Engineer: The target is an EthD domain-containing protein from Hypocreales, possibly a single domain of it, and the binder is a nanobody. What is the site like?

Analyst: It combines a helical surface, adjoining loops and a largely hydrophobic strand. All structures and outcomes here are computed, so gains and losses reflect predictions rather than measured affinities.

Engineer: Both chains are numbered sequentially, with no antibody numbering scheme.

Target: MSYVVTVLYPHREGATFDHKYYLDKHMPLVDRHWKPAGLQKWEIVDFDFSADGKAPQFSVAAVLTWKDEESSKAALAGPGGAEIVGDIVKFSSEQPIIIAGRLAATG

Starting nanobody: QVQLVESGGGLVQAGGSLRLSCAASGFTFGDYSSGWYRQAPGKEREFVAAILYGPGSTYYADSVKGRFTISRDNAKNTVYLQMNSLKPEDTAVYYCAVLLFEKKGVLVPNYYWGQGTQVTVSS

Predicted complex (target, then binder):
């Protein structure tokens, strides 16, 4: 059963996010380590709207679809995990929030 | 205060065995994934082995599969690396690491490292 890991970068005054580094350096690093380990796709969302009329709570999300839960946990704890997590400071002033769950349905 | 203390390193002849220990304080190993990394002189730190939280599935770098075994003793709050059939190429400082998240929710994945223990394998 597919397992989705969502990485959310908080939006706040003064926060920075280097999109060029993220797409040119960080995501290729993710591909190198995690595609072989069961990562099936990644999708990046740049938030620009909140329905309450306020600035979005998060500026960027990475939505990572894994073949199963075990693969996602093993990949984070295994080869490349420390390197990928340690790379975050190079593109984000903010520590991300990570939530995850099984893919329950598609339409 | 999170602390990881490695022990059990030393000098051993090729073909020999060592058992590394990593004792933890400030958290419970069973609640978090942990592992061993190593760094040889002039090289980048590399992954050796991991043990996942919960039931404790294990994973190994290709270079150590079949020779090294990671395990966890929750009663002693200690993670071990049994290293058999040691080769000169295994010579390195071995670091224990844990991947922590806040237990009440997933906030930030953060690797915490021990100070390392030297393993030297002579030919």
């Amino acid at each position: 059963m597919s397992y989705v890991v969502t990485v959310l970068y908080p939006h706040r005054e003064g926060a920075t996010f280097d999109h060029k580094y993220y797409l040119d350096k960080h995501m290729p690093l993710v591909d190198r380590h995690w595609k072989p380990a069961g990562l099936q796709k990644w999708e990046i969302v740049d938030f620009d709207f909140s329905a309450d009329g306020k600035a979005p709570q998060f500026s960027v999300a990475a939505v990572l679809t894994w073949k199963d839960e075990e693969s996602s946990k093993a990949a984070l704890a295994g080869p490349g995990g420390a390197e990928i997590v340690g790379d975050i400071v190079k593109f984000s002033s903010e520590q991300p929030i990570i939530i995850a769950g099984r893919l329950a349905a598609t339409g | 205060q999170v602390q990881l203390v490695e022990s059990g390193g030393g000098l051993v002849q090729a073909g020999g065995s060592l058992r590394l220990s990593c004792a933890a304080s400030g958290f419970t190993f069973g609640d978090y994934s942990s592992g061993w990394y190593r760094q040889a002189p002039g090289k980048e730190r590399e992954f050796v082995a991991a043990i996942l939280y919960g039931p404790g599935s294990t994973y190994y770098a290709d270079s150590v599969k079949g020779r090294f075994t990671i395990s966890r003793d929750n009663a002693k709050n200690t993670v071990y690396l049994q290293m058999n059939s040691l080769k000169p190429e295994d010579t390195a400082v071995y670091y224990c690491a844990v991947l922590l998240f806040e237990k009440k929710g997933v906030l930030v994945p953060n690797y915490y490292w021990g100070q390392g223990t030297q393993v030297t394998v002579s030919s």

The first trial changes the binder with A50->I in CDR2 and L99->M in CDR3. What happens?

Analyst: It is a predicted loss against the parent sequence, the best design so far. Binder A50 originally rests on target A77, and L99 on target L76. The variant has no reliable pose, so crowding from the bulkier isoleucine is only a guess.

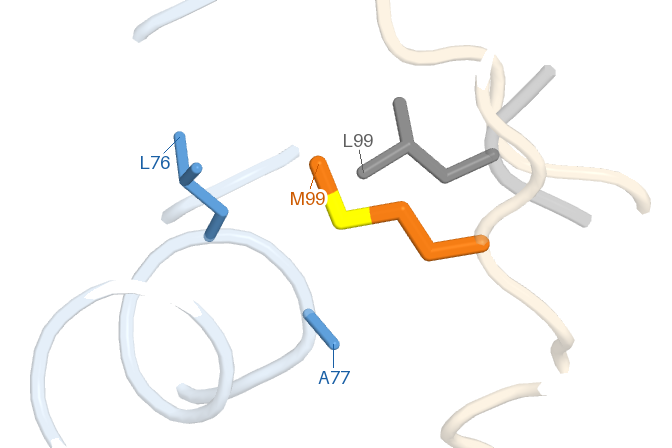
Binder change L99->M near target L76 and A77, with the old side chain gray, the new one orange and target residues blue. Each close-up shows one of several predicted models, with close polar atoms joined by dashes; the text follows the consensus of the predictions, so the two can differ.

Engineer: What about L52->M, V108->L and P109->I?

Analyst: Together they bring a predicted loss. In the parent sequence, these binder residues meet target K73 and A74, Q95, and I98, respectively. The replacements stay hydrophobic but differ in shape, and their placement is too uncertain to single one out.

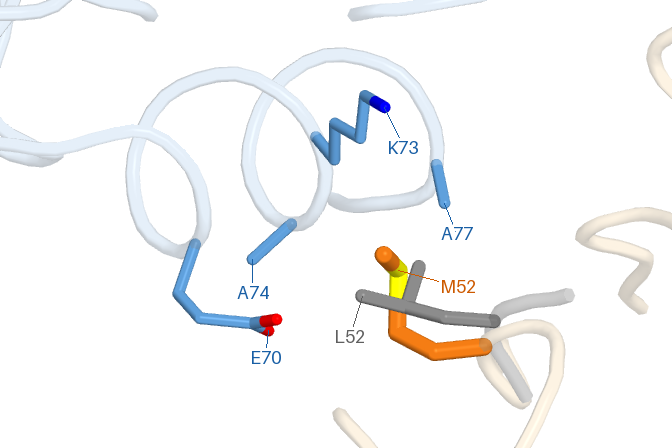
L52->M beside target E70, K73, A74 and A77.

Engineer: And L52->W with L107->W?

Analyst: The prediction is a loss. Binder L52 lies against target K73 and A74, while L107 only grazes target P96, I97 and I98. The large rings may not fit, though no dependable pose confirms that.

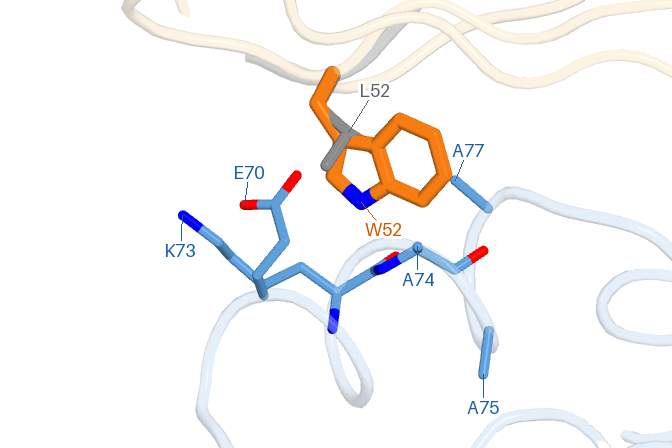
L52->W laid onto the earlier design's pose, near target E70, K73, A74, A75 and A77.

Engineer: How do S57->Y, L107->W and Y111->M fare?

Analyst: They give a predicted loss, with the binding position unresolved. Binder S57 normally hydrogen-bonds to target E70, and Y111 bonds to the backbone of target L76 while covering G81, A82 and V85. Methionine lacks tyrosine's ring and hydroxyl, but any of the changes could contribute.

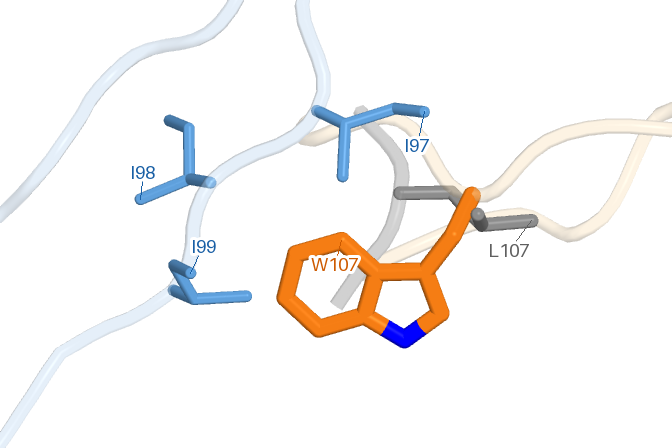
L107->W by target I97, I98 and I99.

Engineer: What comes of P55->S, L100->P and V106->I?

Analyst: This is a predicted gain, and all three enter the parent sequence. Binder positions 55 and 100, previously without stable contacts, now brush target E70 and L76, respectively. I106 lightly reaches target I98 as well as I97. Elsewhere, binder L99 moves from target L76 to A77, P109 picks up P96, and Y111 bonds to the A82 backbone. Proline may help shape CDR3, but the credit is shared.

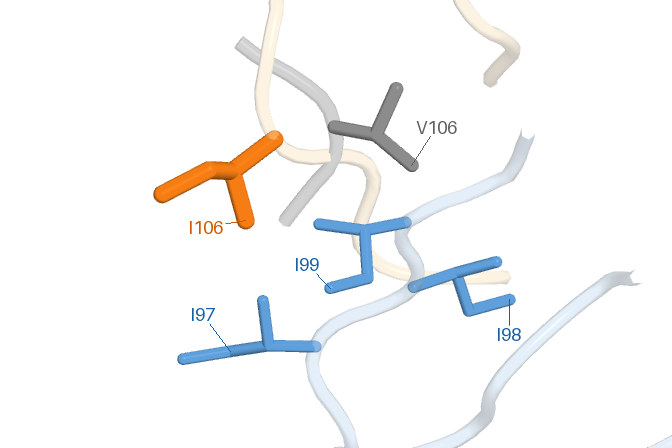
V106->I alongside target I97, I98 and I99.

Engineer: Then F101->L, L107->R and P109->I?

Analyst: The prediction is essentially unchanged, so none is kept. Binder position 101 loses target K73 and L76, and 107 gives up a backbone hydrogen bond with target I98, only skimming P96 and I97. Position 109 trades target P96 for L76 while keeping V85 and I98, which might offset those losses.

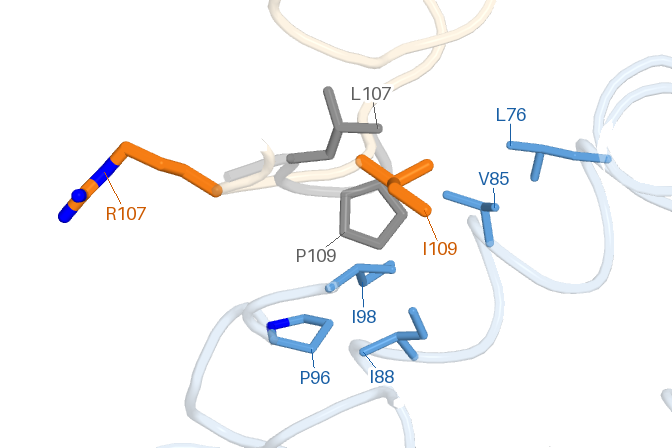
P109->I and L107->R near target L76, V85, I88, P96 and I98.

Engineer: What does L99->P do alone?

Analyst: It yields a predicted gain and is carried forward. The leucine contacts target A77, whereas proline sits against both L76 and A77. Its compact ring plausibly suits this hydrophobic patch and, next to binder P100, restrains the loop. Binder L52 gains target E70 and P100 gains V85, although F101, V108 and P109 lose target L76, Q95 and P96, respectively.

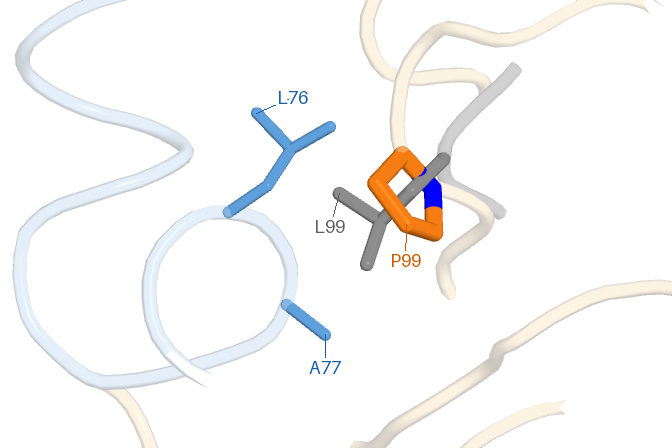
L99->P beside target L76 and A77.

Engineer: How about L52->A, Y59->S and Y111->W?

Analyst: A large predicted loss follows, with no trustworthy pose. Binder L52 covers target E70, K73 and A74 in the parent sequence, and Y59 also rests on A74. Shrinking both could strip away packing, while tryptophan may fit poorly where Y111 lies along the helix.

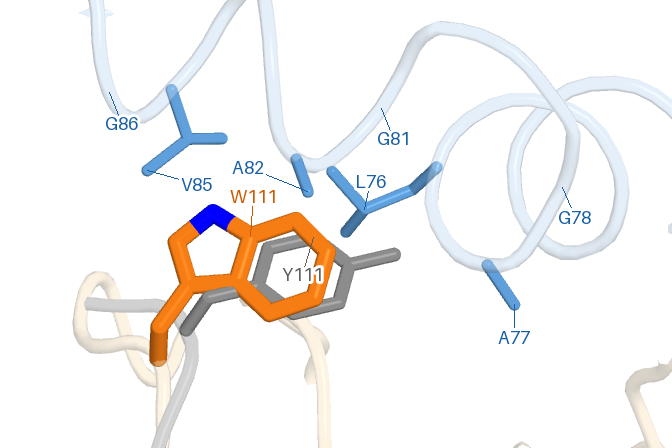
Y111->W laid onto the earlier design's pose, near target L76, A77, G78, G81, A82, V85 and G86.

Engineer: And L52->I, Y53->D and P99->K?

Analyst: The predicted loss is large. Besides altering the shape of binder L52, the trial removes the Y53 ring from target K73, where that residue also makes a backbone hydrogen bond. Lysine brings charge to the position facing target L76 and A77. Poorer hydrophobic packing is plausible, but the variant cannot be placed reliably.

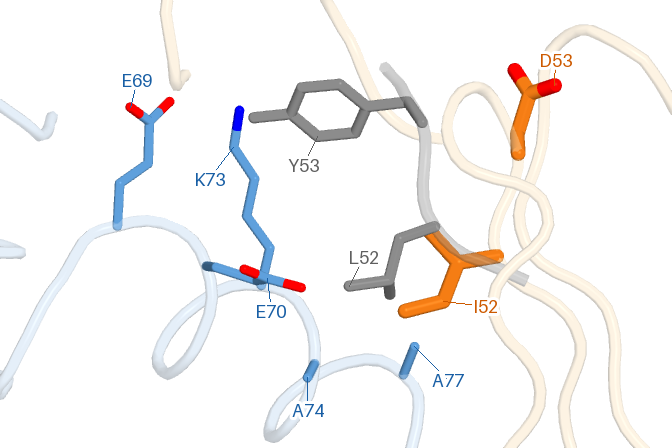
L52->I and Y53->D near target E69, E70, K73, A74 and A77.

Engineer: What happens with K104->N and P109->A?

Analyst: The prediction holds level, and the parent sequence stays. Neither side chain at binder position 104 contacts the target consistently. At 109, contact moves from target Q95 to P96, so the proline appears replaceable.

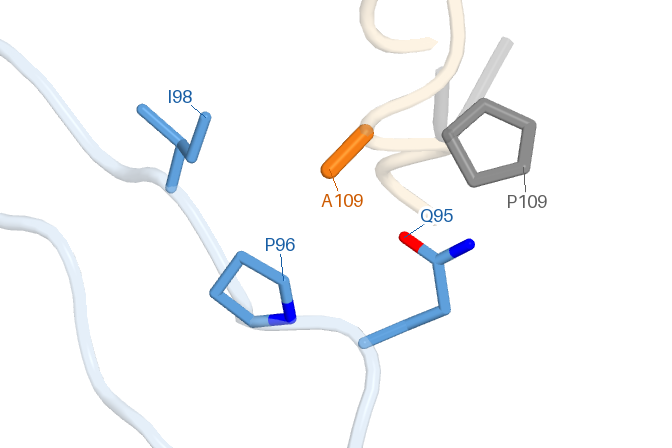
P109->A near target Q95, P96 and I98.

Engineer: And Y111->I by itself?

Analyst: That causes a large predicted loss. Tyrosine bonds to the target L76 backbone and spans G81, A82 and V85, but isoleucine retains only A82. The pose shifts, separating binder Y37, L52 and Y53 from target A82, E70 and K73, respectively. New contacts from binder P100 to target G81, and from L107 to L76 and I98, do not compensate. A flat ring with a polar tip seems to anchor the binder here.

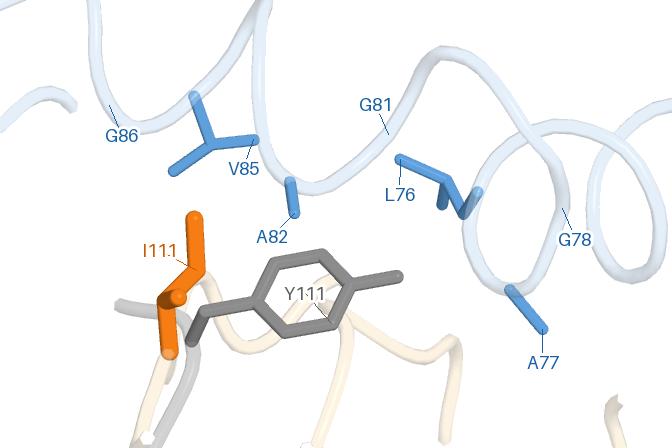
Y111->I near target L76, A77, G78, G81, A82, V85 and G86.

Engineer: What about Y59->H, L107->I and P109->A?

Analyst: There is no clear predicted gain or loss, so they are set aside. Binder H59 keeps target A74, the formerly detached position 107 meets target I97, and V108 regains Q95. A109 leaves target Q95 for P96 and I98, forming a backbone hydrogen bond with P96. The contacts do not explain why this brings no benefit.

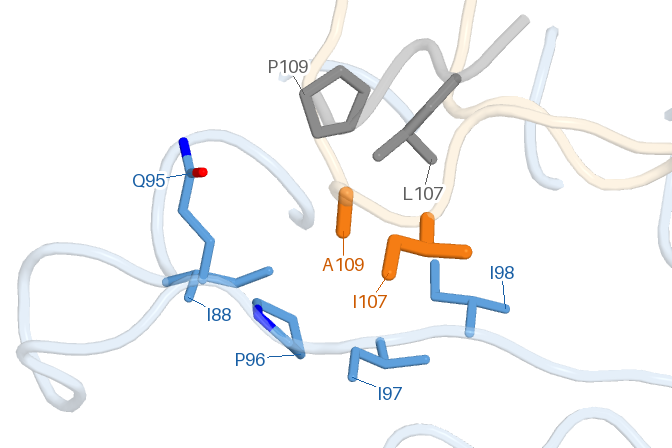
P109->A and L107->I near target I88, Q95, P96, I97 and I98.

Engineer: How does F29->S in CDR1 do with L107->I?

Analyst: The pair earns a predicted gain and joins the parent sequence. Binder position 29 has no lasting target contact either way. Unlike the leucine, I107 packs against target I98 and hydrogen-bonds to it backbone to backbone. Target E70 also exchanges contact with binder L52 for a hydrogen bond with Y59. Isoleucine favors extended backbones, which may help, but it is not tested alone and the previous trial includes it without a gain.

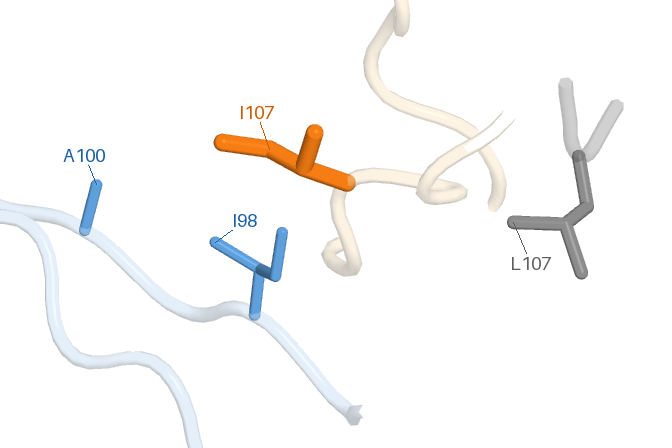
L107->I near target I98 and A100, with the old binder laid onto the new pose.

Engineer: And L52->D with Y59->L?

Analyst: They produce a large predicted loss and no convincing pose. Aspartate replaces the hydrophobic side chain against target K73 and A74, placing a negative charge near target E70. Leucine cannot supply the hydrogen bond from binder Y59 to E70. Either could matter.

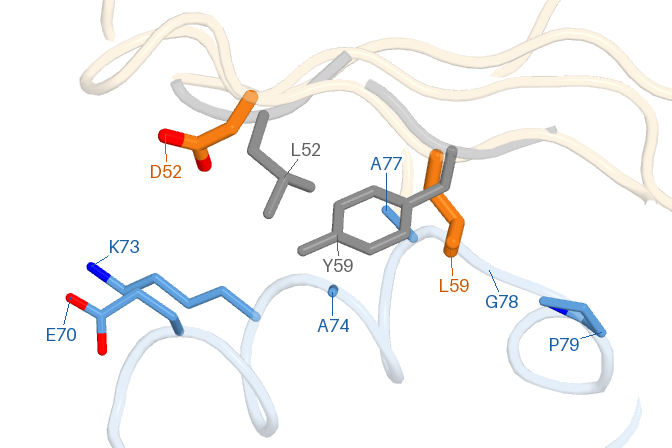
L52->D and Y59->L near target E70, K73, A74, A77, G78 and P79.

Engineer: What follows from G30->S, K103->R and P109->A?

Analyst: A predicted gain, which makes this the parent sequence. Binder positions 30 and 103 remain without regular target contacts. P109 touches target Q95 and P96, while A109 packs against P96 and I98 and bonds to the P96 backbone, plausibly through the amide hydrogen that proline lacks. Binder V108 recovers target Q95, though Y59 loses its E70 bond. Earlier trials containing P109->A come out level, so the benefit may depend on its companions.

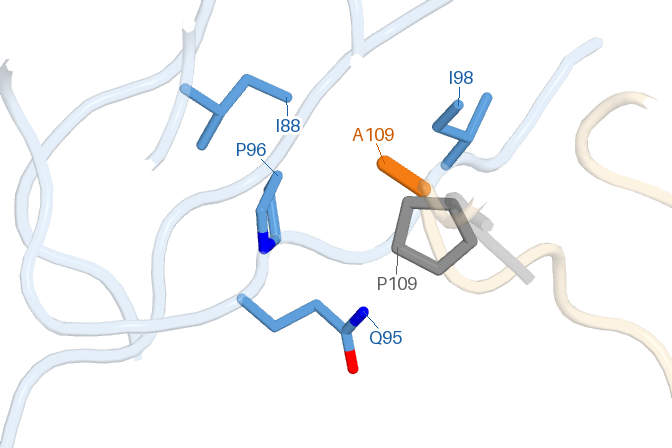
P109->A beside target I88, Q95, P96 and I98.

Engineer: And P99->A, I107->L and Y111->F?

Analyst: The result is a predicted loss. Binder A99 keeps target A77 but loses L76, L107 lets go of I98, and P100 loses V85. F111 preserves the helix packing but has no hydroxyl to bond with the target L76 backbone. Each change removes an interaction, so none takes the blame alone.

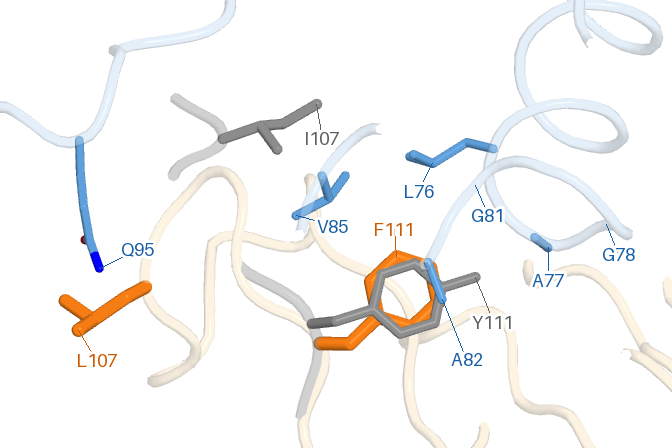
Y111->F and I107->L near target L76, A77, G78, G81, A82, V85 and Q95.

Engineer: Which design is best overall?

Analyst: It is the one carrying F29->S, G30->S, P55->S, L99->P, L100->P, K103->R, V106->I, L107->I and P109->A. It shows a large predicted gain over the start, with a confidently modelled interface.

Final nanobody: QVQLVESGGGLVQAGGSLRLSCAASGFTSSDYSSGWYRQAPGKEREFVAAILYGSGSTYYADSVKGRFTISRDNAKNTVYLQMNSLKPEDTAVYYCAVPPFERKGIIVANYYWGQGTQVTVSS

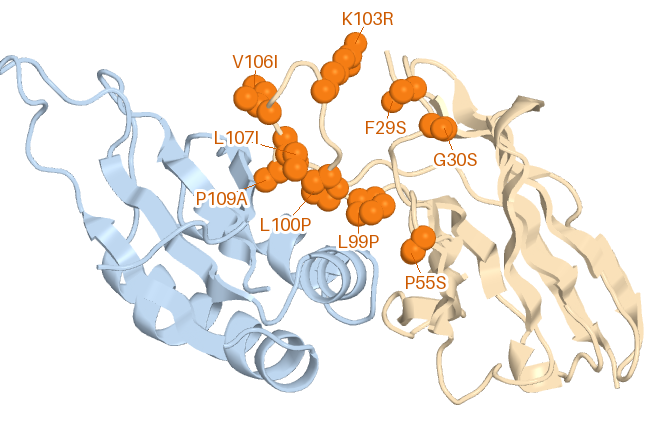
The whole final complex, with the target pale blue, the binder pale orange and side chains that differ from the start as orange spheres.

Engineer: So what does this target want from a binder?

Analyst: The predictions favor tyrosine at binder position 111, covering target G81, A82 and V85 and bonding to the L76 backbone. They also favor compact proline at 99 against target L76 and A77. Those two preferences have single-change support.

The rest comes from combined changes and modelled contacts. Binder P100 meets target L76 and V85, while I106, I107, V108 and A109 run along target Q95 to I98, with backbone bonds from 107 and 109. In CDR2, small A50 fits against target A77, L52, Y53 and Y59 cover K73 and A74, and the polar S55 and S57 bond to E70. Framework Y37, F47 and W113 add aromatic packing around target G78, P79 and A82.

The predictions argue most directly against giving up Y111. Every trial replacing binder L52 also loses, as do those placing tryptophan at 107 or lysine at 99, though always alongside other changes.